# Reading a nanobody interface through its substitutions

The target is a nucleotide-binding protein from Paracidobacterium acidisoli: MSTETEKGLVIDANILIRAVFGRRVRRILETSDKAVFCCPEFCIEEARKRIPVIAERQSRDRHLSLLALDKVSLLITPVQEDFYQSLYADANARIASRDPDDWPIVATALFLNLAIWTEDLDFFGCGLPTWTTDRVEIYLRD

The starting binder is a nanobody (VHH): QVQLVETGGGLVQPGGSLRLSCTASGFGSNFLFMTWYRQAPGKQRELVAVINRDTGSTNYTDSVRGRFTISRDNTKNMVYLQMNSLKPEDTAVYYCNVQFGDSWGQGTQVTVSS

A model of the two together, with the target as the first chain:
Amino acid sequence: MSTETEKGLVIDANILIRAVFGRRVRRILETSDKAVFCCPEFCIEEARKRIPVIAERQSRDRHLSLLALDKVSLLITPVQEDFYQSLYADANARIASRDPDDWPIVATALFLNLAIWTEDLDFFGCGLPTWTTDRVEIYLRD
Amino acid sequence: QVQLVETGGGLVQPGGSLRLSCTASGFGSNFLFMTWYRQAPGKQRELVAVINRDTGSTNYTDSVRGRFTISRDNTKNMVYLQMNSLKPEDTAVYYCNVQFGDSWGQGTQVTVSS
Repeated sequence: MSTETEKGLVIDANILIRAVFGRRVRRILETSDKAVFCCPEFCIEEARKRIPVIAERQSRDRHLSLLALDKVSLLITPVQEDFYQSLYADANARIASRDPDDWPIVATALFLNLAIWTEDLDFFGCGLPTWTTDRVEIYLRD
Repeated sequence: QVQLVETGGGLVQPGGSLRLSCTASGFGSNFLFMTWYRQAPGKQRELVAVINRDTGSTNYTDSVRGRFTISRDNTKNMVYLQMNSLKPEDTAVYYCNVQFGDSWGQGTQVTVSS
């Protein structure tokens, strides 16, 4: 039997940003070749807006940091809003009391039937499996 | 490299049925989703249906829900779209896709006309 079970996770913009500036998240993304990482497409643009500010605060080259985002983004499957927008009402009901701007991540996870990888506590209790970076390698174990 | 071949299109009357097939080859192991898209003249490609190859879980756009069924045969690397109760607005070129990627086949034309 050569059939393999693929694992999948929806990530938020903060996970993208952590992958640009830190090694742990980047290593997980780069070495988890049996997993699929998705995000709402706008999360890449959100990260692109925030990275120059974070790079300046950390005395890092903003151009090189944006190039690193481009490389990290090659490991991520972006999902266009047209695919998940019909799930707004369900997603909003699950997350809006804590952070209404997070509905696209929940909607993407509902649409694709995937777990969420995030450090944001607002996702806990939304009714979808949620993994922090400390624990996500347990889920991704071969 | 990924190669996608769609078949099964044709001319059909409103209310009719068609079954589309897609053969996918040359893809790696980092892939979970297979999809059908369609593109009518002058419009952007739009998602029709998605299937998770591991769990068999499916989802559809509202315009086709209840009429179309996506399915797969992982042993043959094939995905299917059973299209029932066809309407003139379903007229389009239909494309399959792997992992929401940028690789496309030639597609298969579906025309619903009386």

The site combines two kinds of surface. A largely hydrophobic patch on the target includes F83, F111 and L112, all in helices, with N113 and L114 in the loop that follows. Nearby lie the strand residues V36 and T77 and an N-terminal loop carrying T5 and the acidic E6.

At the start, the binder meets the patch with framework residues Y37 and L47, F33 of CDR1, V50 and N59 of CDR2, and F100 of CDR3. Its L32 and D54 lie against target E6, and its Q99 against target V36. Numbering runs sequentially along each chain and follows no antibody scheme.

All structures and outcomes here are computed, with binding judged from predicted complexes and never measured. Each trial puts substitutions into the working design, the best so far, and is compared with it.

## CDR1, CDR2 and the edges of the site

If N30K+S57F goes into the binder, is the complex more or less stable? More stable, the prediction says. In CDR1, N30 only grazed the target, whereas the longer K30 hydrogen-bonds to the backbone of target S32 and lies against the acidic D33. In CDR2, F57 covers target L112 and N113, where serine merely brushed N113. Either change could explain the gain, and both enter the working design.

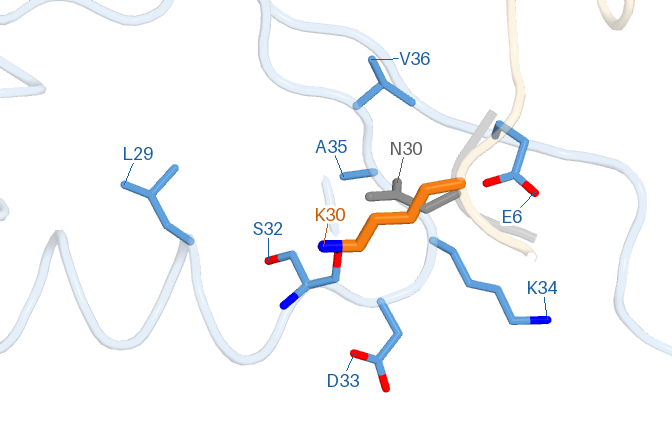
N30K near target E6, S32 and D33, with the old side chain gray, the new one orange and target residues blue. In every panel, a dashed line is a polar contact in that particular model; only those that persist from model to model count as bonds in the text.

Would F57M+N59W tighten or loosen the grip on the target? It is predicted to loosen it greatly, and no reliable complex emerges. The pair removes the ring lying over target L112 and replaces N59, which rested on target F111 and hydrogen-bonded to its backbone. Tryptophan may be too bulky there, but this trial cannot apportion the blame.

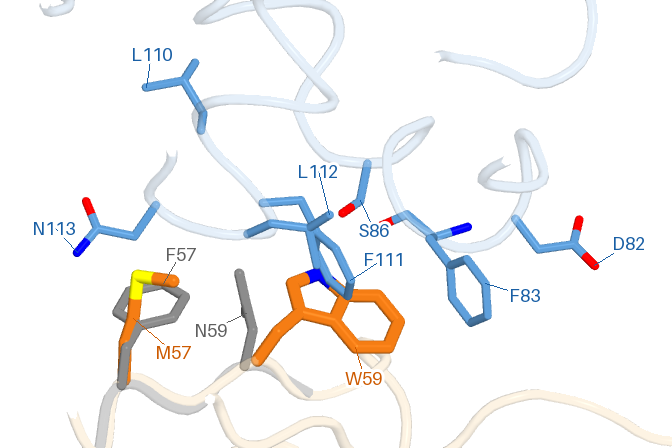
F57M+N59W near target F111, L112 and N113, with the variant laid onto the earlier design's pose.

Is the K30D+F100L variant a poorer binder than the working design? Yes, it is expected to be poorer. Binder position 30 gives up its contacts with target S32 and D33 and puts a negative charge close to target E6, where repulsion is plausible. In CDR3, leucine keeps the phenylalanine's contact with target F83 and trades L112 for T77. The pair is set aside.

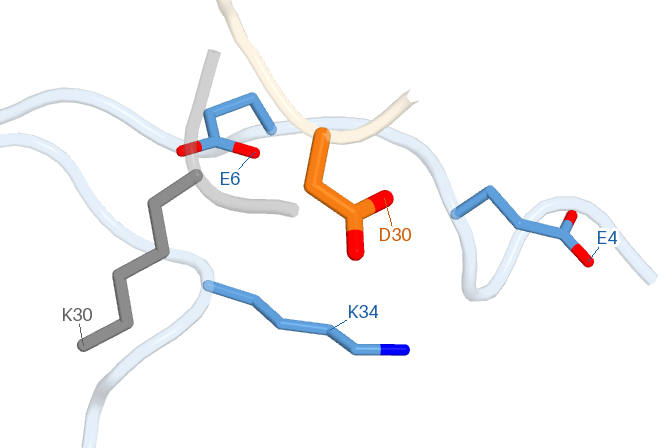
K30D near target E4, E6 and K34, with the old binder laid onto the new pose.

Does F33L+F57Q improve binding, or is it a liability? It is a severe predicted liability, leaving the binder without a convincing placement. Binder F33 sat against target L112 and L114, and F57 against L112 and N113. Exchanging both rings for a smaller leucine and a polar glutamine may leave too little nonpolar surface around L112.

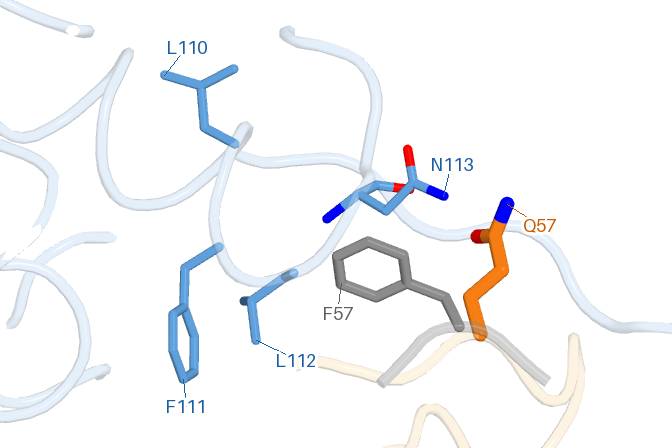
F57Q beside target L110, F111, L112 and N113.

Where does S29F+V50T+F57I stand relative to the working design? Far behind in predicted binding, with no dependable structure to inspect. Binder S29 in CDR1 had only skimmed target E6, while V50 rested on F111 and F57 on L112 and N113. Threonine is about the size of valine but brings a hydroxyl to a nonpolar contact, one possible cost among these changes.

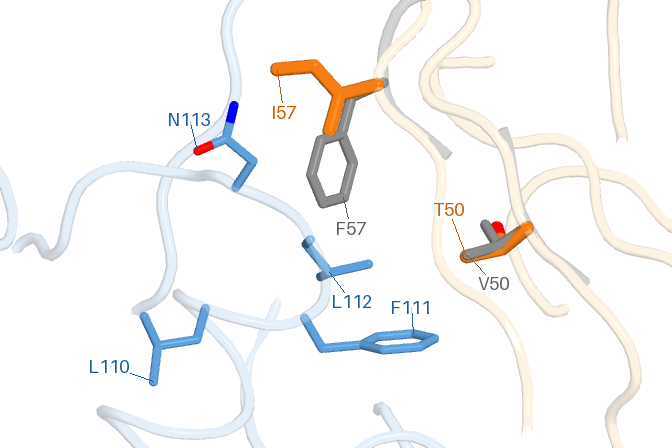
F57I and V50T beside target F111, L112 and N113.

## The hydrophobic patch, from F83 to N113

Is binding increased, decreased or unchanged by F100L alone? Increased, according to the prediction. Binder position 100 again moves from target F83 and L112 to T77 and F83, and the binder's framework T35 now reaches F83 too. The smaller side chain may let the surfaces settle together more closely.

F100L joins the working design. This variant differs from the earlier K30D+F100L one only at position 30, so that loss can be traced to K30D.

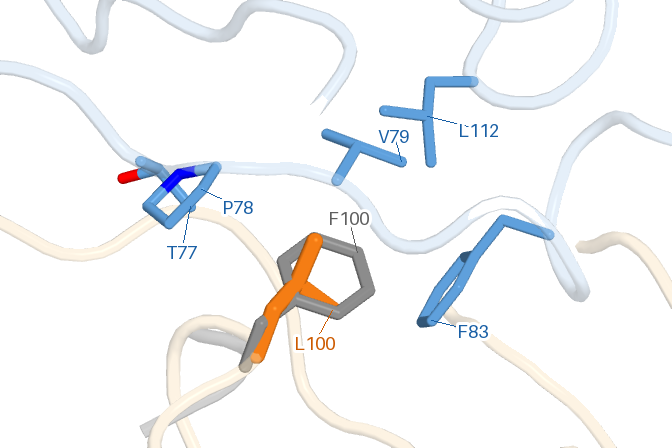
F100L among target T77, V79, F83 and L112.

With F31L+F57M, is the complex more or less stable? Much less stable in the model. In CDR1, F31 hardly met target E6, and L31 now hydrogen-bonds to it through the main chain. M57 keeps target N113 but loses L112, whose backbone gains a bond from binder N52.

The binder also loses the bonds from D54 and N59 to the backbones of target E6 and F111, along with T35's contact with F83. Those scattered losses may outweigh the gains.

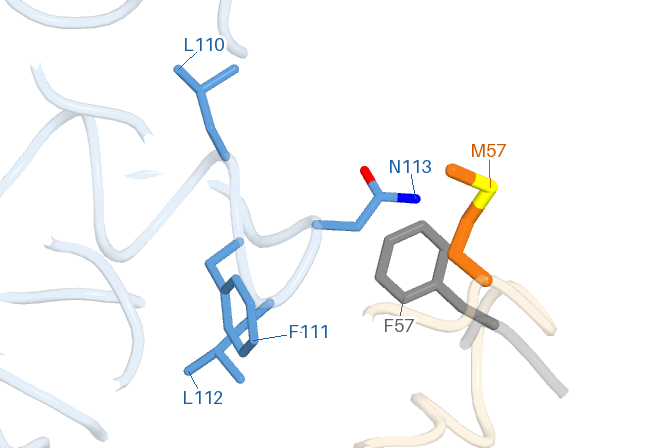
F57M next to target F111, L112 and N113.

## The rim around E6 and V36

Does K30N+F31K+Q99N tighten the grip or loosen it? The prediction is a looser grip. Binder K30 had been bonding to the backbones of target S32 and A35 and lying along D33, A35 and V36. N30 keeps the A35 bond and shifts toward E6 and K34, while the backbone of K31 bonds to E6.

Shortening binder Q99 to asparagine costs its hydrogen bond to target T77 and most of its contact with V36, perhaps for lack of reach. Binder T35 also leaves target F83, and D54 stops resting on E6.

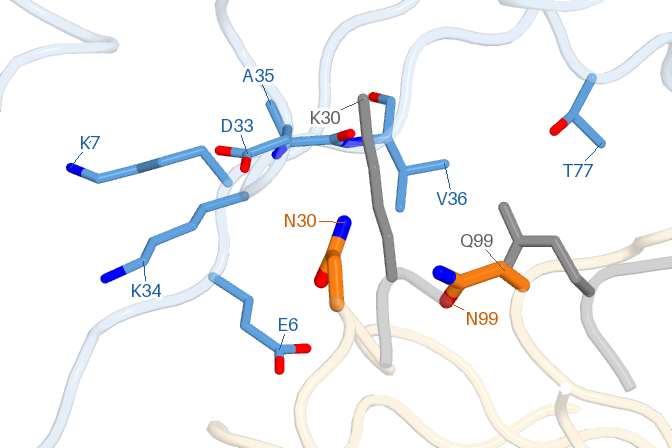
K30N and Q99N with target E6, K34, A35, V36 and T77.

Does K30H+F57Y+L100I make a poorer binder than the working design? Yes, a poorer one by prediction. Binder H30 engages just target D33, giving up lysine's wider reach. Y57 retains the phenylalanine's contacts and adds target F111, including a bond to its backbone. I100, however, makes no lasting contact where leucine met target T77 and F83. Isoleucine branches closer to the backbone, which may suit this spot less well despite its identical mass.

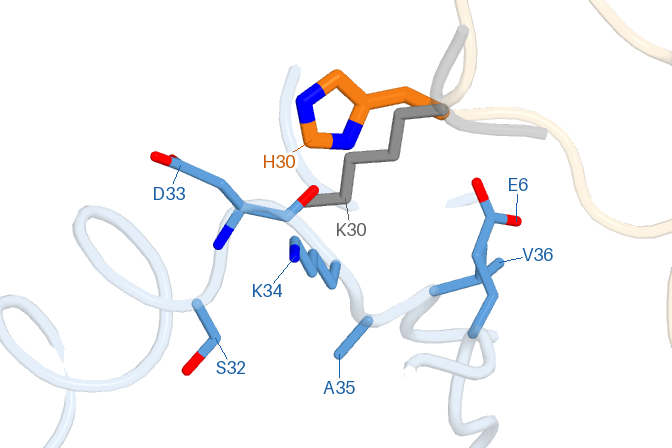
K30H near target S32, D33, A35 and V36.

Is F31K+Q99N a help or a liability? A large liability, as modelled. Binder K31 gains the backbone bond to target E6, and N99 stays on V36 but lacks glutamine's bond to T77. Binder L32 loses target V36, and T35 loses F83. The same pair was less damaging alongside K30N, which suggests that asparagine suits position 30 better than lysine when these two substitutions are present.

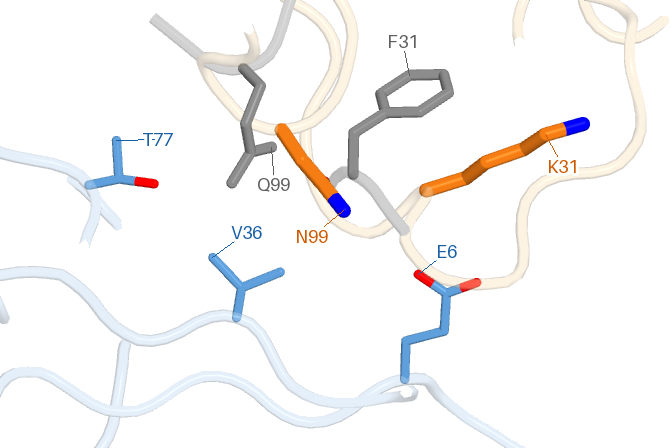
Q99N and F31K with target E6, V36 and T77.

Where does F31K+D102S leave the binder relative to the working design? Behind it in computed binding. Lysine at binder position 31 only brushes target E6, as phenylalanine did, and neither residue at CDR3 position 102 holds a contact with the target. Binder Q99 loses its bond to target T77, but the substituted residues' own contacts do not explain the decline.

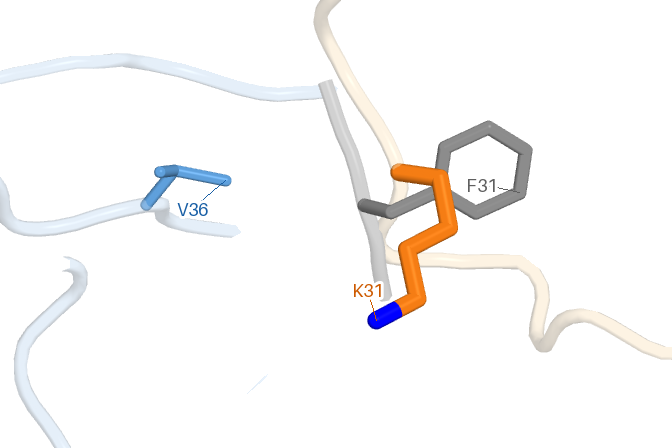
F31K shown with target V36.

## Binder loops against the N-terminus and L112

How does F31K+R53Q+F57S affect binding: up, down or unchanged? Predicted binding goes up. Binder K31 makes its backbone bond to target E6, and Q53 in CDR2 brushes T5, where arginine had no stable contact. S57 retains target N113 and releases L112.

The neighbours adjust as well. Binder L32 adds a main-chain bond to target E6, F33 reaches C38, and N52 bonds to the backbone of L112, while D54 loses its hold on E6 and Q99 its bond to T77. A reseating of the loops may explain the gain, though no single substitution can be credited. All three are carried forward, so position 57 evidently does not always need a ring.

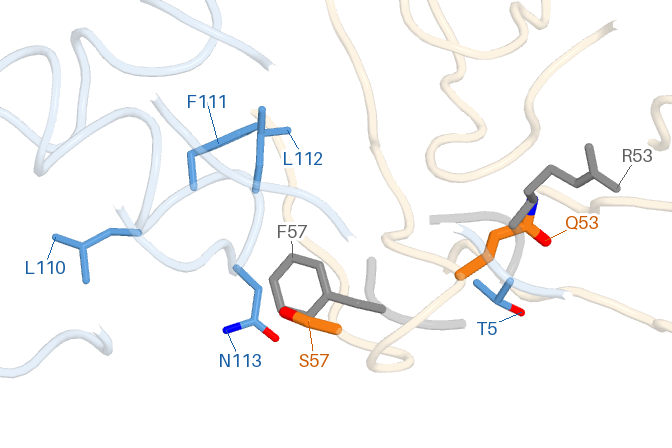
F57S and R53Q with target T5, F111, L112 and N113.

Would F33Y+D54P make the complex more or less stable? Far less stable, the model suggests, and it finds no credible arrangement. Binder F33 was nestled against target C38, L112 and L114, a nonpolar setting that may not accommodate tyrosine's hydroxyl. D54 was only lightly touching target T5, E6 and K7, but proline restricts the backbone and could distort CDR2.

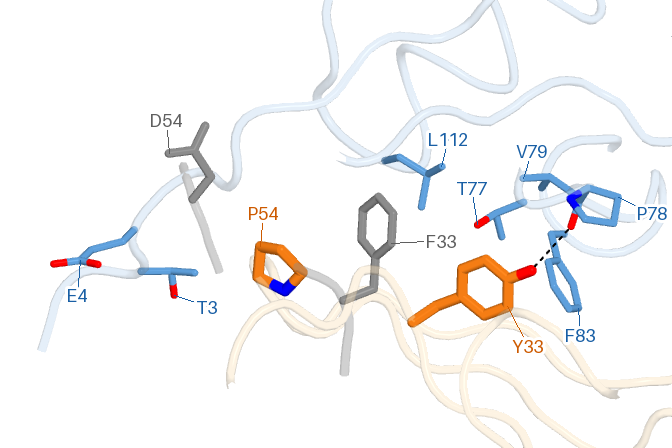
F33Y and D54P with target T3, E4, V79, F83 and L112.

Will K31R+L32F+Q99Y tighten or loosen the binder's hold? It is expected to loosen it sharply, with no trustworthy complex predicted. Binder K31 and L32 both had backbone bonds to target E6, and L32 and Q99 both leaned on V36. All three replacements are larger, and bringing two aromatic rings to V36 could crowd the rim.

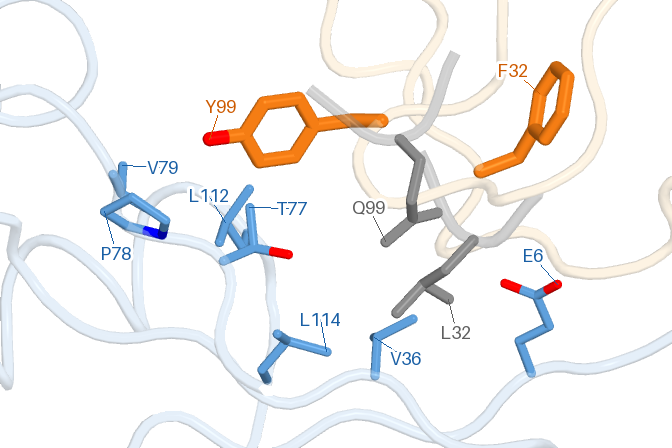
Q99Y and L32F with target E6, V36, T77 and L114.

Is the K30N+Q99N variant a poorer binder than the working design? No, it is predicted to be better, and it becomes the working design. Binder K30 had touched target E6 and V36 and bonded to the backbone of A35. N30 instead lies against T5 and pairs backbone to backbone with E6. N99 exchanges glutamine's V36 contact for a hydrogen bond to E6, and K31 swaps its backbone bond for a salt bridge with that glutamate.

The acidic side chain now has both a positive partner and a polar one, a likely source of the gain. Notably, this variant differs from the unsuccessful K30N+F31K+Q99N one only by R53Q+F57S, so the value of these rim residues appears to depend on CDR2.

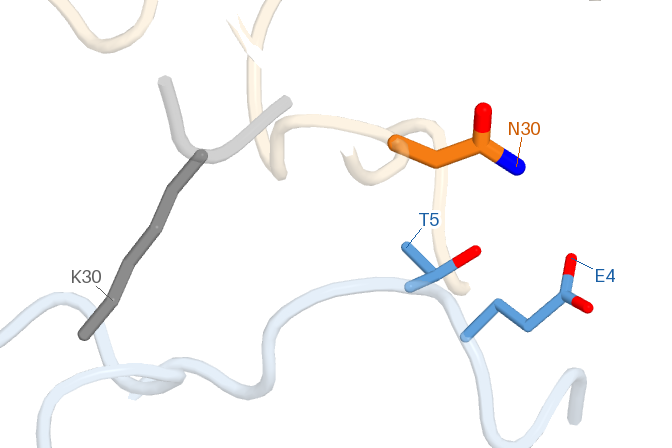
K30N near target E4 and T5, with the old binder laid onto the new pose.

Does L32P+D54S benefit binding or harm it? The predicted harm is severe, and the binder has no reliable position on the target. Binder L32 lay against target E6 and V36 and bonded to E6 through its backbone, while D54 rested on T5. Proline lacks a backbone NH and constrains the loop, so it could disrupt that arrangement, although D54S may also contribute.

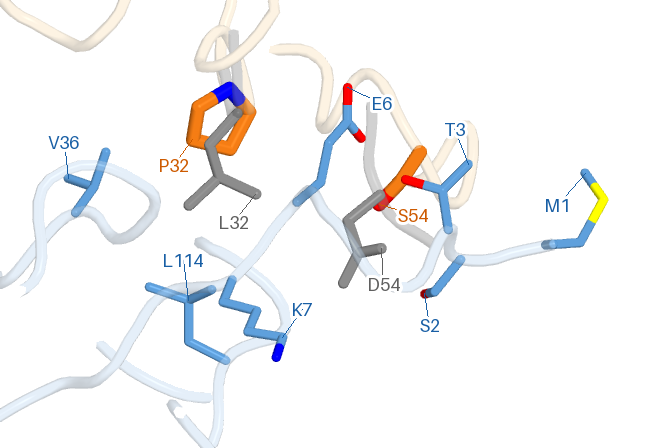
L32P and D54S with target T3, E6, K7 and V36.

Where does K31I+N52W+N99H stand against the working design? Well behind, by a large predicted margin, and without a believable complex. Isoleucine cannot form binder K31's salt bridge to target E6, and histidine may not reproduce N99's bond to it. Tryptophan replaces the compact N52, which bonded to the backbones of target L112 and N113. Polar anchors on both sides of the site are disturbed at once.

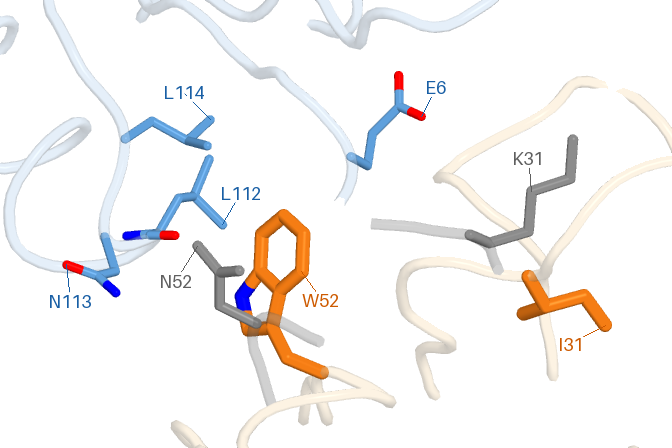
N52W and K31I with target E6, L112, N113 and L114.

## What this target wants from a binder

The best design overall is the one from the K30N+Q99N trial: QVQLVETGGGLVQPGGSLRLSCTASGFGSNKLFMTWYRQAPGKQRELVAVINQDTGSTNYTDSVRGRFTISRDNTKNMVYLQMNSLKPEDTAVYYCNVNLGDSWGQGTQVTVSS

Its interface is modelled with confidence, and its predicted binding is far better than the start's. It carries F31K, R53Q, Q99N and F100L, with positions 30 and 57 back at their original residues.

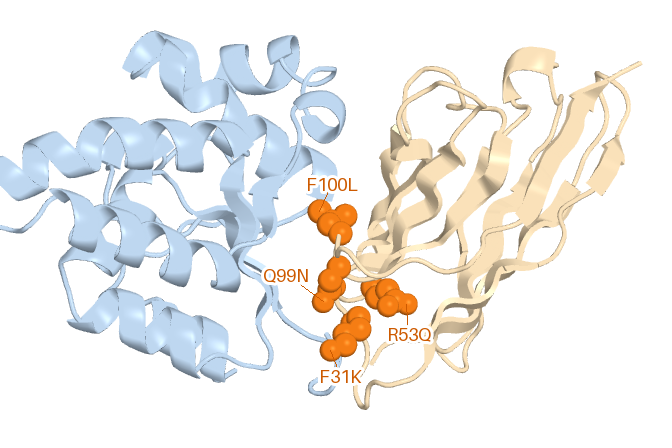
The whole final complex, with the target pale blue, the binder pale orange and side chains that differ from the start as orange spheres.

On the hydrophobic patch, the predictions favor close nonpolar contact. Binder F33 covers target C38, L112 and L114, while Y37, L47 and V50 together meet F83, F111 and L112. Leucine at binder position 100, against target T77 and F83, is the one substitution shown to help on its own.

Around the patch, they favor small polar side chains. Binder N52 and N59 bond to the target backbone from F111 to N113, and T55 and S57 meet N113. At target E6, they favor a positive K31, a hydrogen-bonding N99 and backbone bonds from N30 and L32, an arrangement that did well only with Q53 and S57 in the binder.

The clearest thing to avoid is an acidic residue at binder position 30, close to target E6. Variants with proline at binder positions 32 or 54, larger aromatics at 32, 52, 59 or 99, or a replacement for F33 also fared badly in the predictions, though each carried other substitutions that may share the blame.